# Minibinder mutations against a Rhizobium MurR/RpiR regulator

The target was a MurR/RpiR family transcriptional regulator from an unclassified Rhizobium.

Target sequence: MVRAQSRLCAPKDLEAFRQMIATRLLVFPDRSERVARLALDRPEAIAFGTLQSVARECAVANTTVFRAAQAAGFDGFADFRMMFIRHVRSRHKEK

Starting minibinder: MKVSKRTKRIIQRIIRRILKVLEVLIEKAREAYYKGPSPEIEEALDILFGANDLLSEISMALDRQ

Folding the sequences together gives this model.
């Protein structure tokens, strides 16, 4: 599968991520939807998460979490987390 | 060939042990972050996350083979 276009498809921030899901530009089949829902409900779980901790919380395999990040347009979990880190760290500064 | 598969299992076991230690280190760094965010703690978290991600990807790659 081709992944050379992750930057072109990846949401720039949490709001874009939510909007792309709402408009069905991003679709998460099967168990990978659990990862997307966690990310929307509790962004800090991704921002401070590991592949293992997110998989455990969602009751999915590690590869499912990795694939969910790729489905969202990122090269892997690290890039996926980065979007959430920026969101959480800016929120902490304001609070 | 059998040695290769056995070696892969040993490497996987070692990686999983390292990942467990990293989880503890990340937890402590996260606790420190909440007590008082600083550039040093943010850098520590980023380094620990990077190490964890890399080992996780190696582990997944070995599982596919």
């Amino acid at each position: 599968m081709v992944r050379a276009q992750s930057r072109l498809c990846a949401p720039k921030d949490l709001e874009a991520f939510r909007q792309m899901i709402a408009t069905r530009l991003l679709v998460f089949p099967d168990r990978s939807e659990r990862v997307a829902r966690l990310a929307l409900d509790r962004p800090e779980a991704i921002a401070f998460g590991t592949l293992q901790s997110v998989a455990r919380e969602c009751a999915v395999a590690n590869t499912t979490v990795f694939r969910a990040a790729q489905a969202a347009g990122f090269d892997g979990f690290a890039d996926f987390r980065m979007m959430f880190i920026r969101h959480v760290r800016s929120r902490h500064k304001e609070k | 060939m059998k040695v290769s598969k056995r070696t892969k299992r040993i490497i996987q076991r070692i990686i999983r042990r390292i990942l467990k230690v990293l989880e503890v280190l990340i937890e402590k760094a996260r606790e420190a972050y909440y007590k008082g965010p600083s550039p040093e703690i943010e850098e520590a978290l980023d380094i620990l996350f990077g190490a964890n991600d890399l080992l996780s990807e190696i582990s997944m790659a070995l599982d596919r083979q």

Every structure and binding effect described here was a computational prediction, not a measurement.

## Contacts around target Phe48 and Thr50

Predicted binding after L19Q + N52H was worse than that of the baseline, initially the starting design. In binder helix 2, His52 kept the asparagine's contact with target Thr50 and also reached target Gln52, which binder position 19 grazed both before and after. However, binder Arg30 and Tyr34 came away from target Phe48, and binder Glu23 lost its salt bridge to target Arg56. These losses may have outweighed the gains, which included new contacts for binder Phe49.

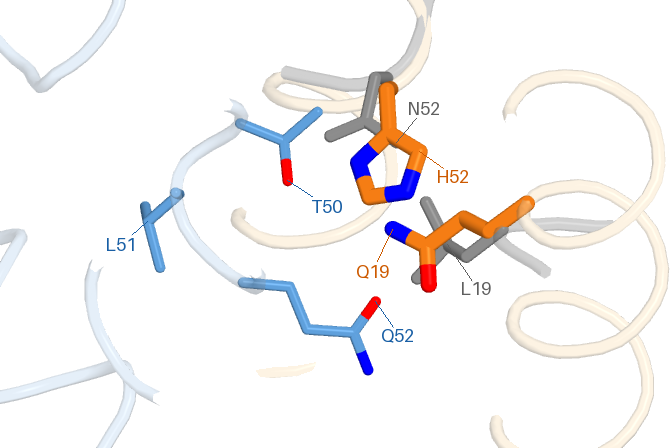
N52H and L19Q near target Thr50, Leu51 and Gln52, with old side chains gray, new ones orange and target residues blue. Only one of the repeated predictions is pictured each time, with dashes for its possible hydrogen bonds; a bond that most other predictions lack is treated as absent in the text.

The computed effect of Y33L + E42L on binding was detrimental. Binder Tyr33, in helix 1, had lain against target Phe48 and His92, and binder Glu42, in helix 2, against target Arg89. The mutant could not be placed reliably on the target. Leucine may have been too short to span the two rings as tyrosine had, though the mutations were not tested separately.

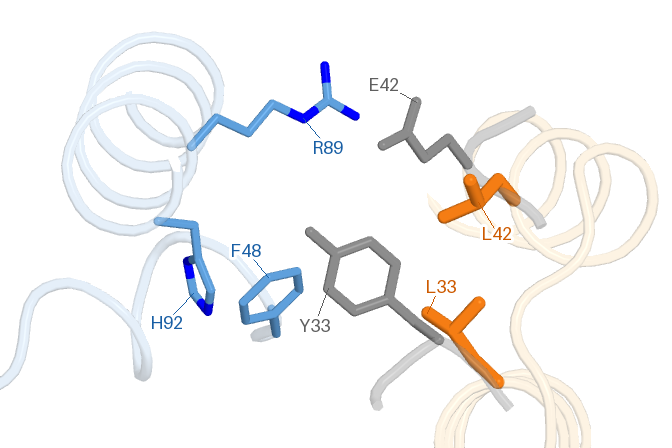
Y33L and E42L with target Phe48, Arg89 and His92.

Versus the baseline, I26E + D53E was predicted to bind far worse. Binder Ile26 had skimmed target Phe48 and Thr50, while binder Asp53 had touched target Ala78 and paired with target Arg81. No dependable complex emerged. A charge beside the target's phenyl ring could have been costly, as could lengthening the acid at binder position 53.

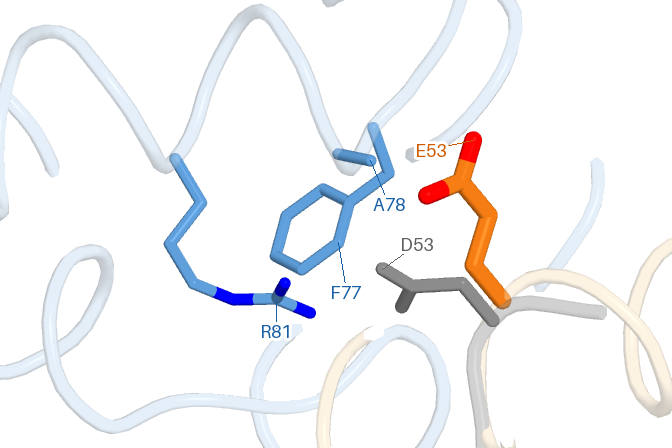
D53E laid onto the earlier design's pose, with target Phe77, Ala78 and Arg81.

Modelled affinity after R30N + N52P + D53S + E57A stood far below that of the baseline. The original binder residues had contacted target Phe48, Thr50, Arg81 and Phe66, respectively, and the mutant's placement was uncertain. Proline, which lacks a backbone amide hydrogen, may have disrupted helix 2, and the other three replacements all shortened interface side chains.

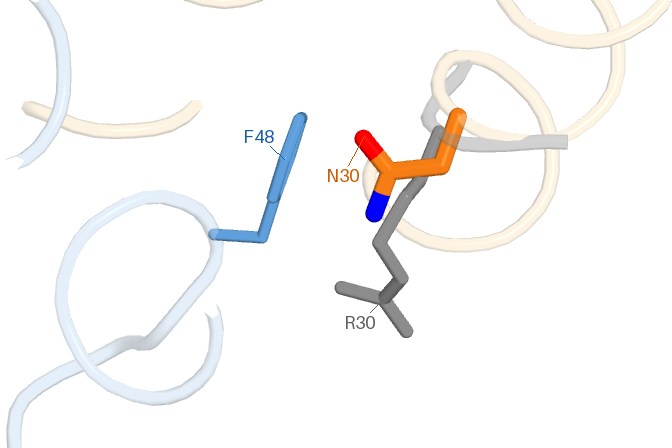
R30N laid onto the earlier design's pose, beside target Phe48.

## The face toward target Arg81 and Arg89

Binding after Y34W + D46S was predicted to be about on par with that of the baseline, so the mutations were not kept. Binder Trp34 retained the tyrosine's contact with target Phe48 and extended to target His92. Binder Ser46 gave up the aspartate's salt bridge to target Arg89, and binder Glu42 also left that arginine. Added aromatic contact may have offset the lost charge pairing.

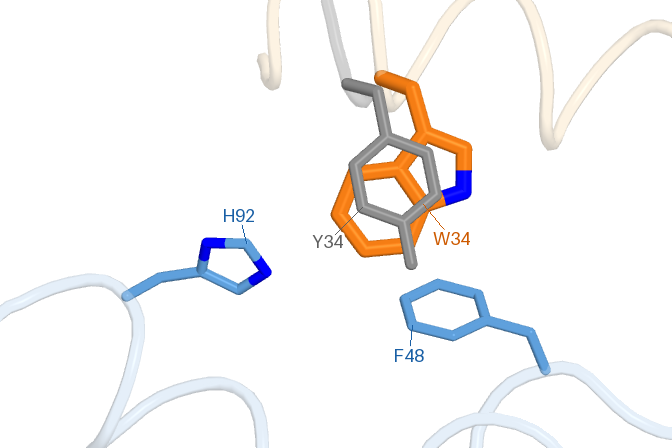
Y34W with target Phe48 and His92.

The predicted effect of D46Y + F49K + S56F + E57D was strongly detrimental. Along binder helix 2, Asp46 had paired with target Arg89, Phe49 had rested on target Phe48 and Arg81, Ser56 had hydrogen-bonded to target Gln52, and Glu57 had touched target Phe66. The mutant had no trustworthy binding mode. Removing an acid and adding a lysine near the target's arginines was one plausible cause.

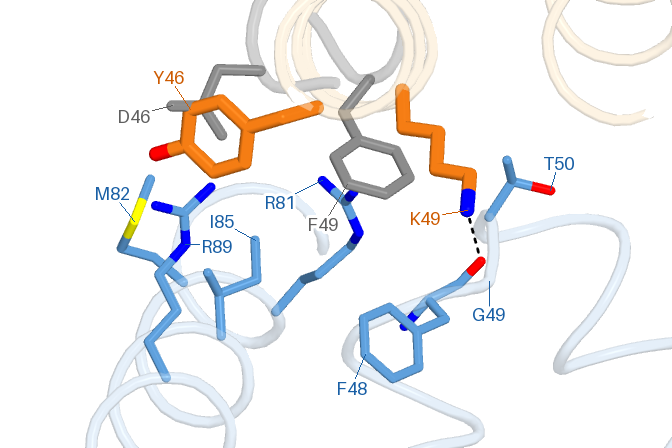
F49K and D46Y with target Phe48, Gly49, Thr50, Arg81, Met82, Ile85 and Arg89.

Compared with the baseline, I26R + F49Y bound far worse in the prediction. Both binder positions had bordered target Phe48, and how the replacements would sit remained unresolved. A guanidinium group and a hydroxyl are both costly to bury without partners, so either could have been unsuitable beside that ring.

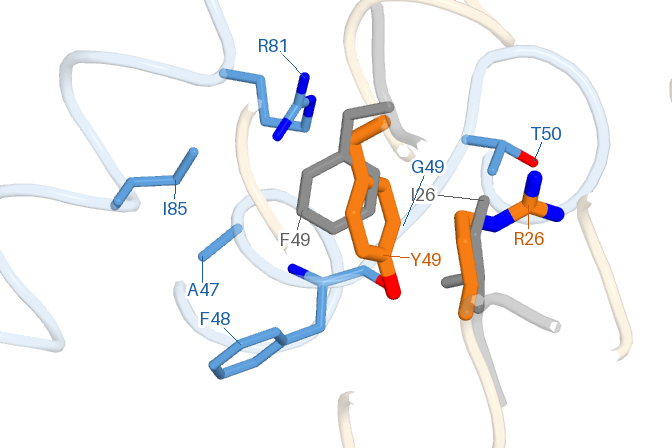
F49Y and I26R with target Ala47, Phe48, Gly49, Thr50, Arg81 and Ile85.

## The patch at target Leu51 and Phe66

Computed affinity after I26R + Y34R + E42Q + E57Y fell far below that of the baseline. Binder Ile26 and Tyr34 had flanked target Phe48, while binder Glu42 and Glu57 had met target Arg89 and Phe66. No convincing complex was obtained. Adding two arginines and removing two acids may have been a poor match for this basic target surface.

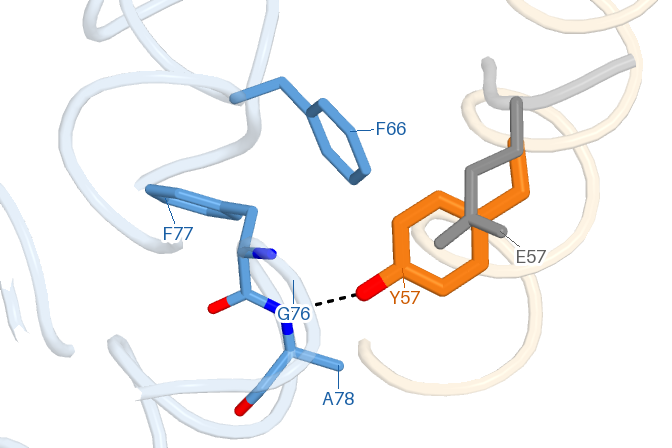
E57Y with target Phe66, Gly76, Phe77 and Ala78.

Predicted binding after P39D + E57Y was better than that of the baseline, and this mutant became the new baseline. Binder Tyr57 covered both target Leu51 and Phe66, where the glutamate had reached only Phe66. An aromatic ring probably suited this nonpolar patch better than a carboxylate, which suggested that the preceding mutant had suffered from its other mutations. Binder position 39, early in helix 2, made no lasting target contact as either residue, but a contribution from it could not be excluded.

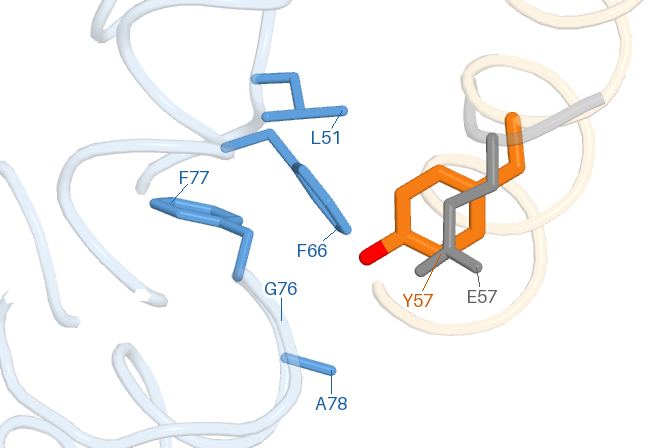
E57Y with target Leu51, Phe66, Gly76, Phe77 and Ala78.

## Binder helix 2 across target Phe48 and Arg81

The modelled effect of R30E + Y34F + E42Y + F49W on binding was severely detrimental. In the baseline, binder Arg30, Tyr34 and Phe49 all touched target Phe48, with Phe49 also meeting target Arg81 and Ile85, and binder Glu42 lay against target Arg89. The mutant could not be positioned with confidence. Tryptophan may have been too bulky for its site, although it was only one of four changes.

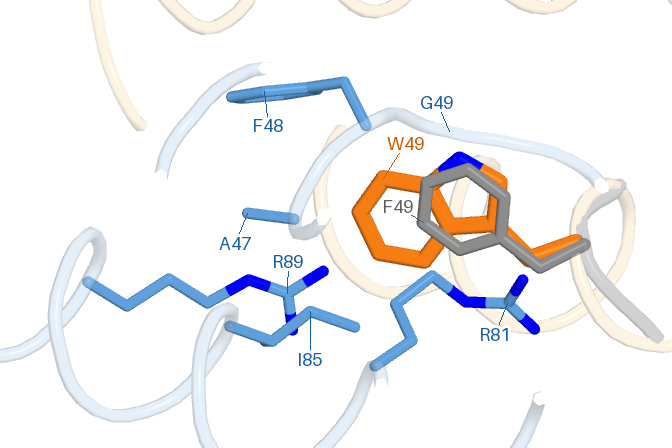
F49W laid onto the earlier design's pose, with target Ala47, Phe48, Gly49, Arg81, Ile85 and Arg89.

Versus the baseline, V3L + E23D + F49K + Y57E was expected to bind far worse. Binder Val3 had been away from the interface, and binder Glu23 had paired with target Arg56. The other two mutations put charges where binder rings had covered target Phe48 and Phe66. That loss of hydrophobic surface seemed the likeliest cause, but there was no reliable complex to inspect.

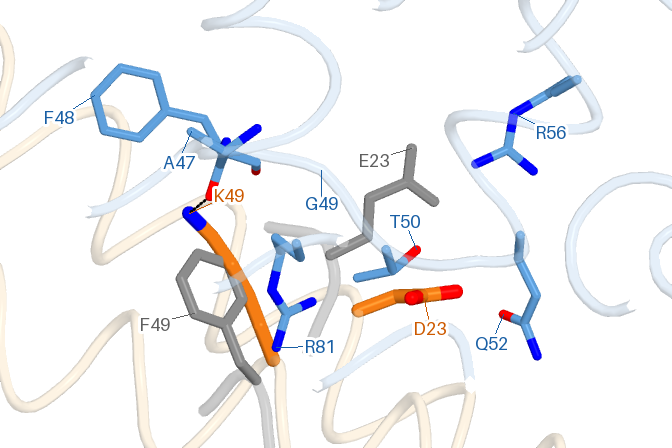
F49K and E23D with target Ala47, Phe48, Gly49, Thr50, Gln52, Arg56 and Arg81.

Predicted affinity after L19Q + E23D + E42L + F49I stood above that of the baseline, and all four mutations were carried forward. Binder Leu42 added target Phe48 to the glutamate's contact with target Arg89. Binder Ile49 stayed on target Phe48 and Arg81, trading target Ile85 for Gly49 and Thr50. Binder Gln19 hydrogen-bonded to target Gln52, while the shorter Asp23 lost the bridge to target Arg56.

The other salt bridges also shifted: binder Asp39 took over target Arg89, and binder Asp46 moved to target Arg81, replacing binder Asp53. The two aliphatic side chains may have allowed a closer fit, though no mutation was isolated. L19Q, E23D and E42L had each appeared in a poorer mutant, so their company evidently mattered.

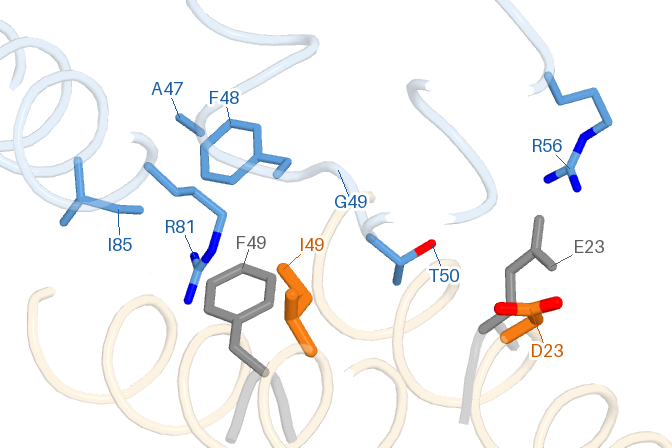
F49I and E23D with target Ala47, Phe48, Gly49, Thr50, Arg56, Arg81 and Ile85.

Computed binding after D39A + I49L + N52Q + Y57F was far worse than that of the baseline. Binder Asp39 had paired with target Arg89 and Lys93, which alanine could not do. The other mutations were conservative, at binder positions facing target Phe48, Thr50 and Phe66. With no credible placement for the mutant, the missing charge was only a suspect.

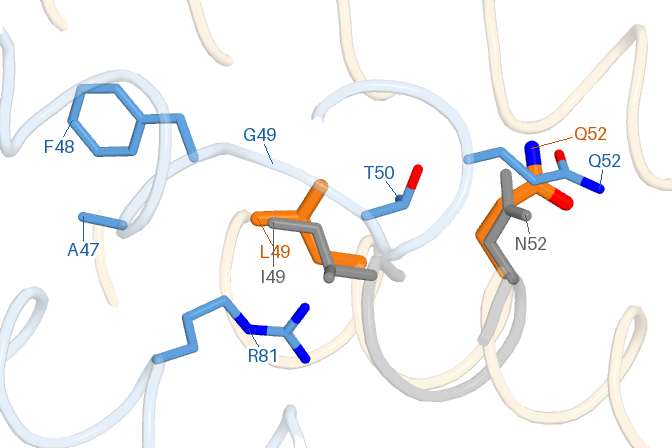
I49L and N52Q with target Ala47, Phe48, Gly49, Thr50, Gln52 and Arg81.

The effect of D39P + I49L on predicted binding was detrimental. Binder Leu49 touched the same target residues as isoleucine, whereas Pro39 lost the salt bridges to target Arg89 and Lys93. Target Arg81 also switched from binder Asp46 back to Asp53. The contacts pointed toward the loss of binder Asp39, although leucine's different shape could also have mattered.

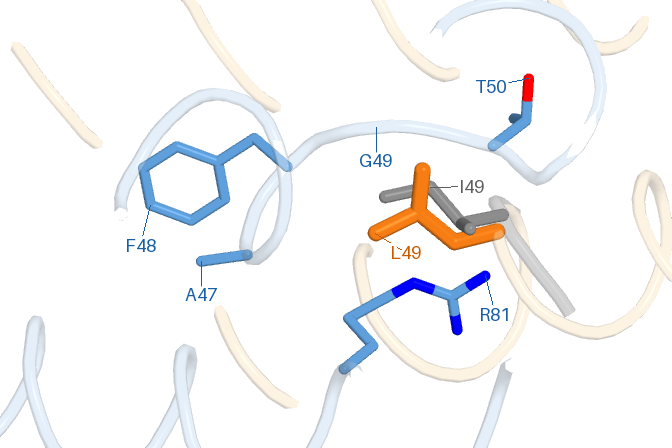
I49L with target Ala47, Phe48, Gly49, Thr50 and Arg81.

Against the baseline, L45K + D46N was modelled as binding far worse. Binder Lys45 still lay on target Phe48, as leucine had, but Asn46 lost the bridge to target Arg81 and merely brushed target Ile85. Binder Arg30 also left target Phe48. Neutralizing the acid had been tolerated in Y34W + D46S, so the buried lysine or the acid's new role with target Arg81 may have made the difference.

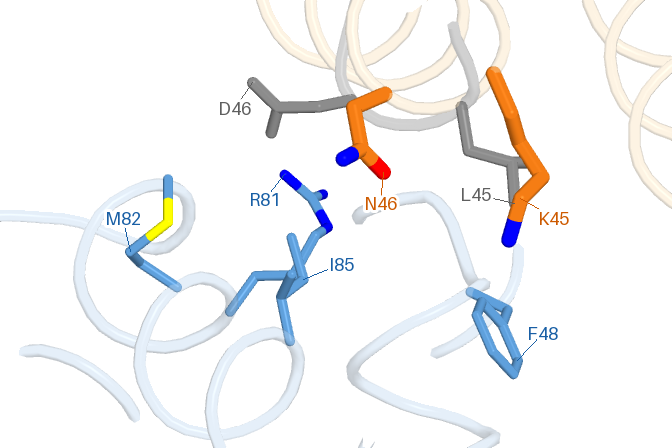
D46N and L45K with target Phe48, Arg81, Met82 and Ile85.

Expected affinity after L45A + N52H stood above that of the baseline, and the mutant replaced it. Binder Ala45 still touched target Phe48 despite its small size, and binder His52 added target Gln52 to the contact with Thr50. Binder Asp46 gained target Ile85, while binder Gln19 lost its hydrogen bond. N52H had made the same contacts in the poorer L19Q + N52H mutant, so any benefit probably depended on its surroundings, perhaps including the room freed by alanine.

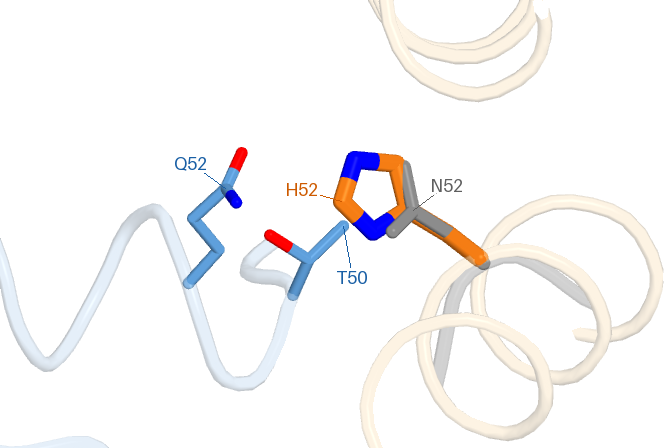
N52H with target Thr50 and Gln52.

## The end of binder helix 1 and the adjoining loop

Predicted binding after K28A + G36E was roughly on par with that of the baseline, which was retained. Neither binder position, one in helix 1 and one in the loop, engaged the target before or after, consistent with the small effect. Binder Asp46 slipped off target Ile85 at no evident cost.

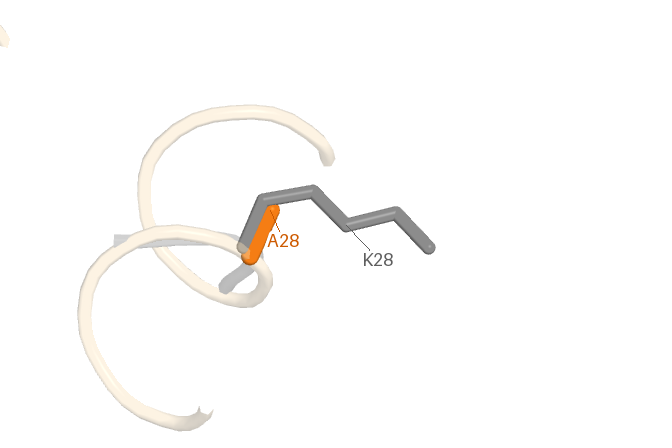
K28A, with no target residue close enough to be drawn.

The computed effect of G36E + P37G was essentially neutral, and the baseline again stayed. Binder Glu36 remained clear of the target, and Gly37 only grazed target His92, on which the proline had rested. That peripheral contact apparently contributed little.

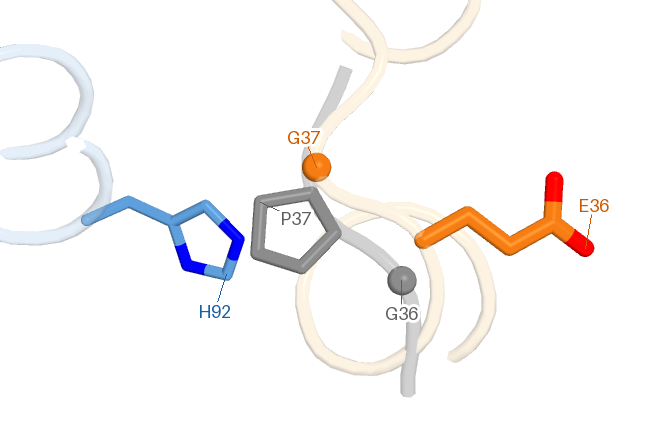
P37G and G36E near target His92.

Versus the baseline, R30G + L42V was predicted to bind far worse. Binder Gly30 lost the arginine's contact with target Phe48. Binder Val42 kept target Arg89 but no longer reached Phe48 or Ile85, and binder Tyr34 also left Phe48. Uncovering that ring probably explained much of the decline, and glycine may also have loosened helix 1.

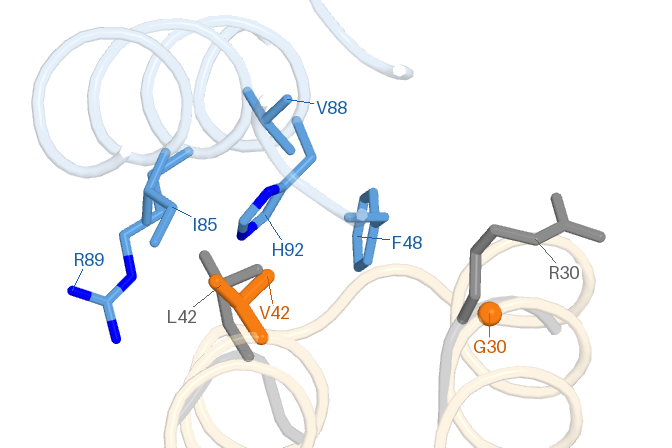
L42V and R30G with target Phe48, Ile85, Val88, Arg89 and His92.

## What the target wanted from a binder

The best design overall carried L19Q + E23D + P39D + E42L + L45A + F49I + N52H + E57Y. It was predicted to bind far better than the starting design, with a confidently modelled interface.

Final minibinder: MKVSKRTKRIIQRIIRRIQKVLDVLIEKAREAYYKGPSDEILEAADILIGAHDLLSYISMALDRQ

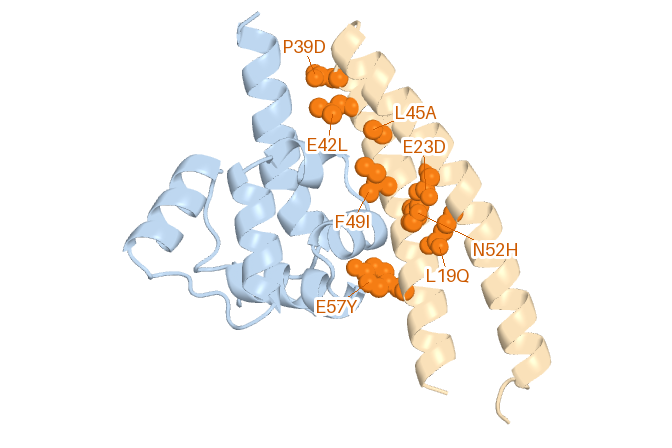
The whole final complex, with the target pale blue, the binder pale orange and side chains that differ from the start as orange spheres.

The predictions favored enclosing target Phe48 from both binder helices. Helix 1 supplied the long Arg30 side chain and the rings of Tyr33 and Tyr34, with Tyr33 also touching target Val88 and hydrogen-bonding to target His92. Helix 2 supplied aliphatic residues: leucine at 42, a small alanine at 45 and isoleucine at 49.

Around that core, the models favored acids at binder positions 39 and 46, facing target Arg89 and Arg81. Further along, binder His52 lay against target Thr50 and Gln52, binder Asp53 hydrogen-bonded to the backbone of target Leu51, and binder Tyr57 covered target Leu51 and Phe66. Binder positions 28, 36 and 37 tolerated the replacements tried.

The predictions disfavored mutants with a charge at binder position 26, lysine at 45 or 49, a larger ring at 49, or proline in the middle of helix 2. Shortening binder residues 30, 33 or 42, or removing Asp39 once it had salt-bridge partners, also accompanied poorer predicted binding. Because every mutant combined mutations, these preferences were inferences from combinations.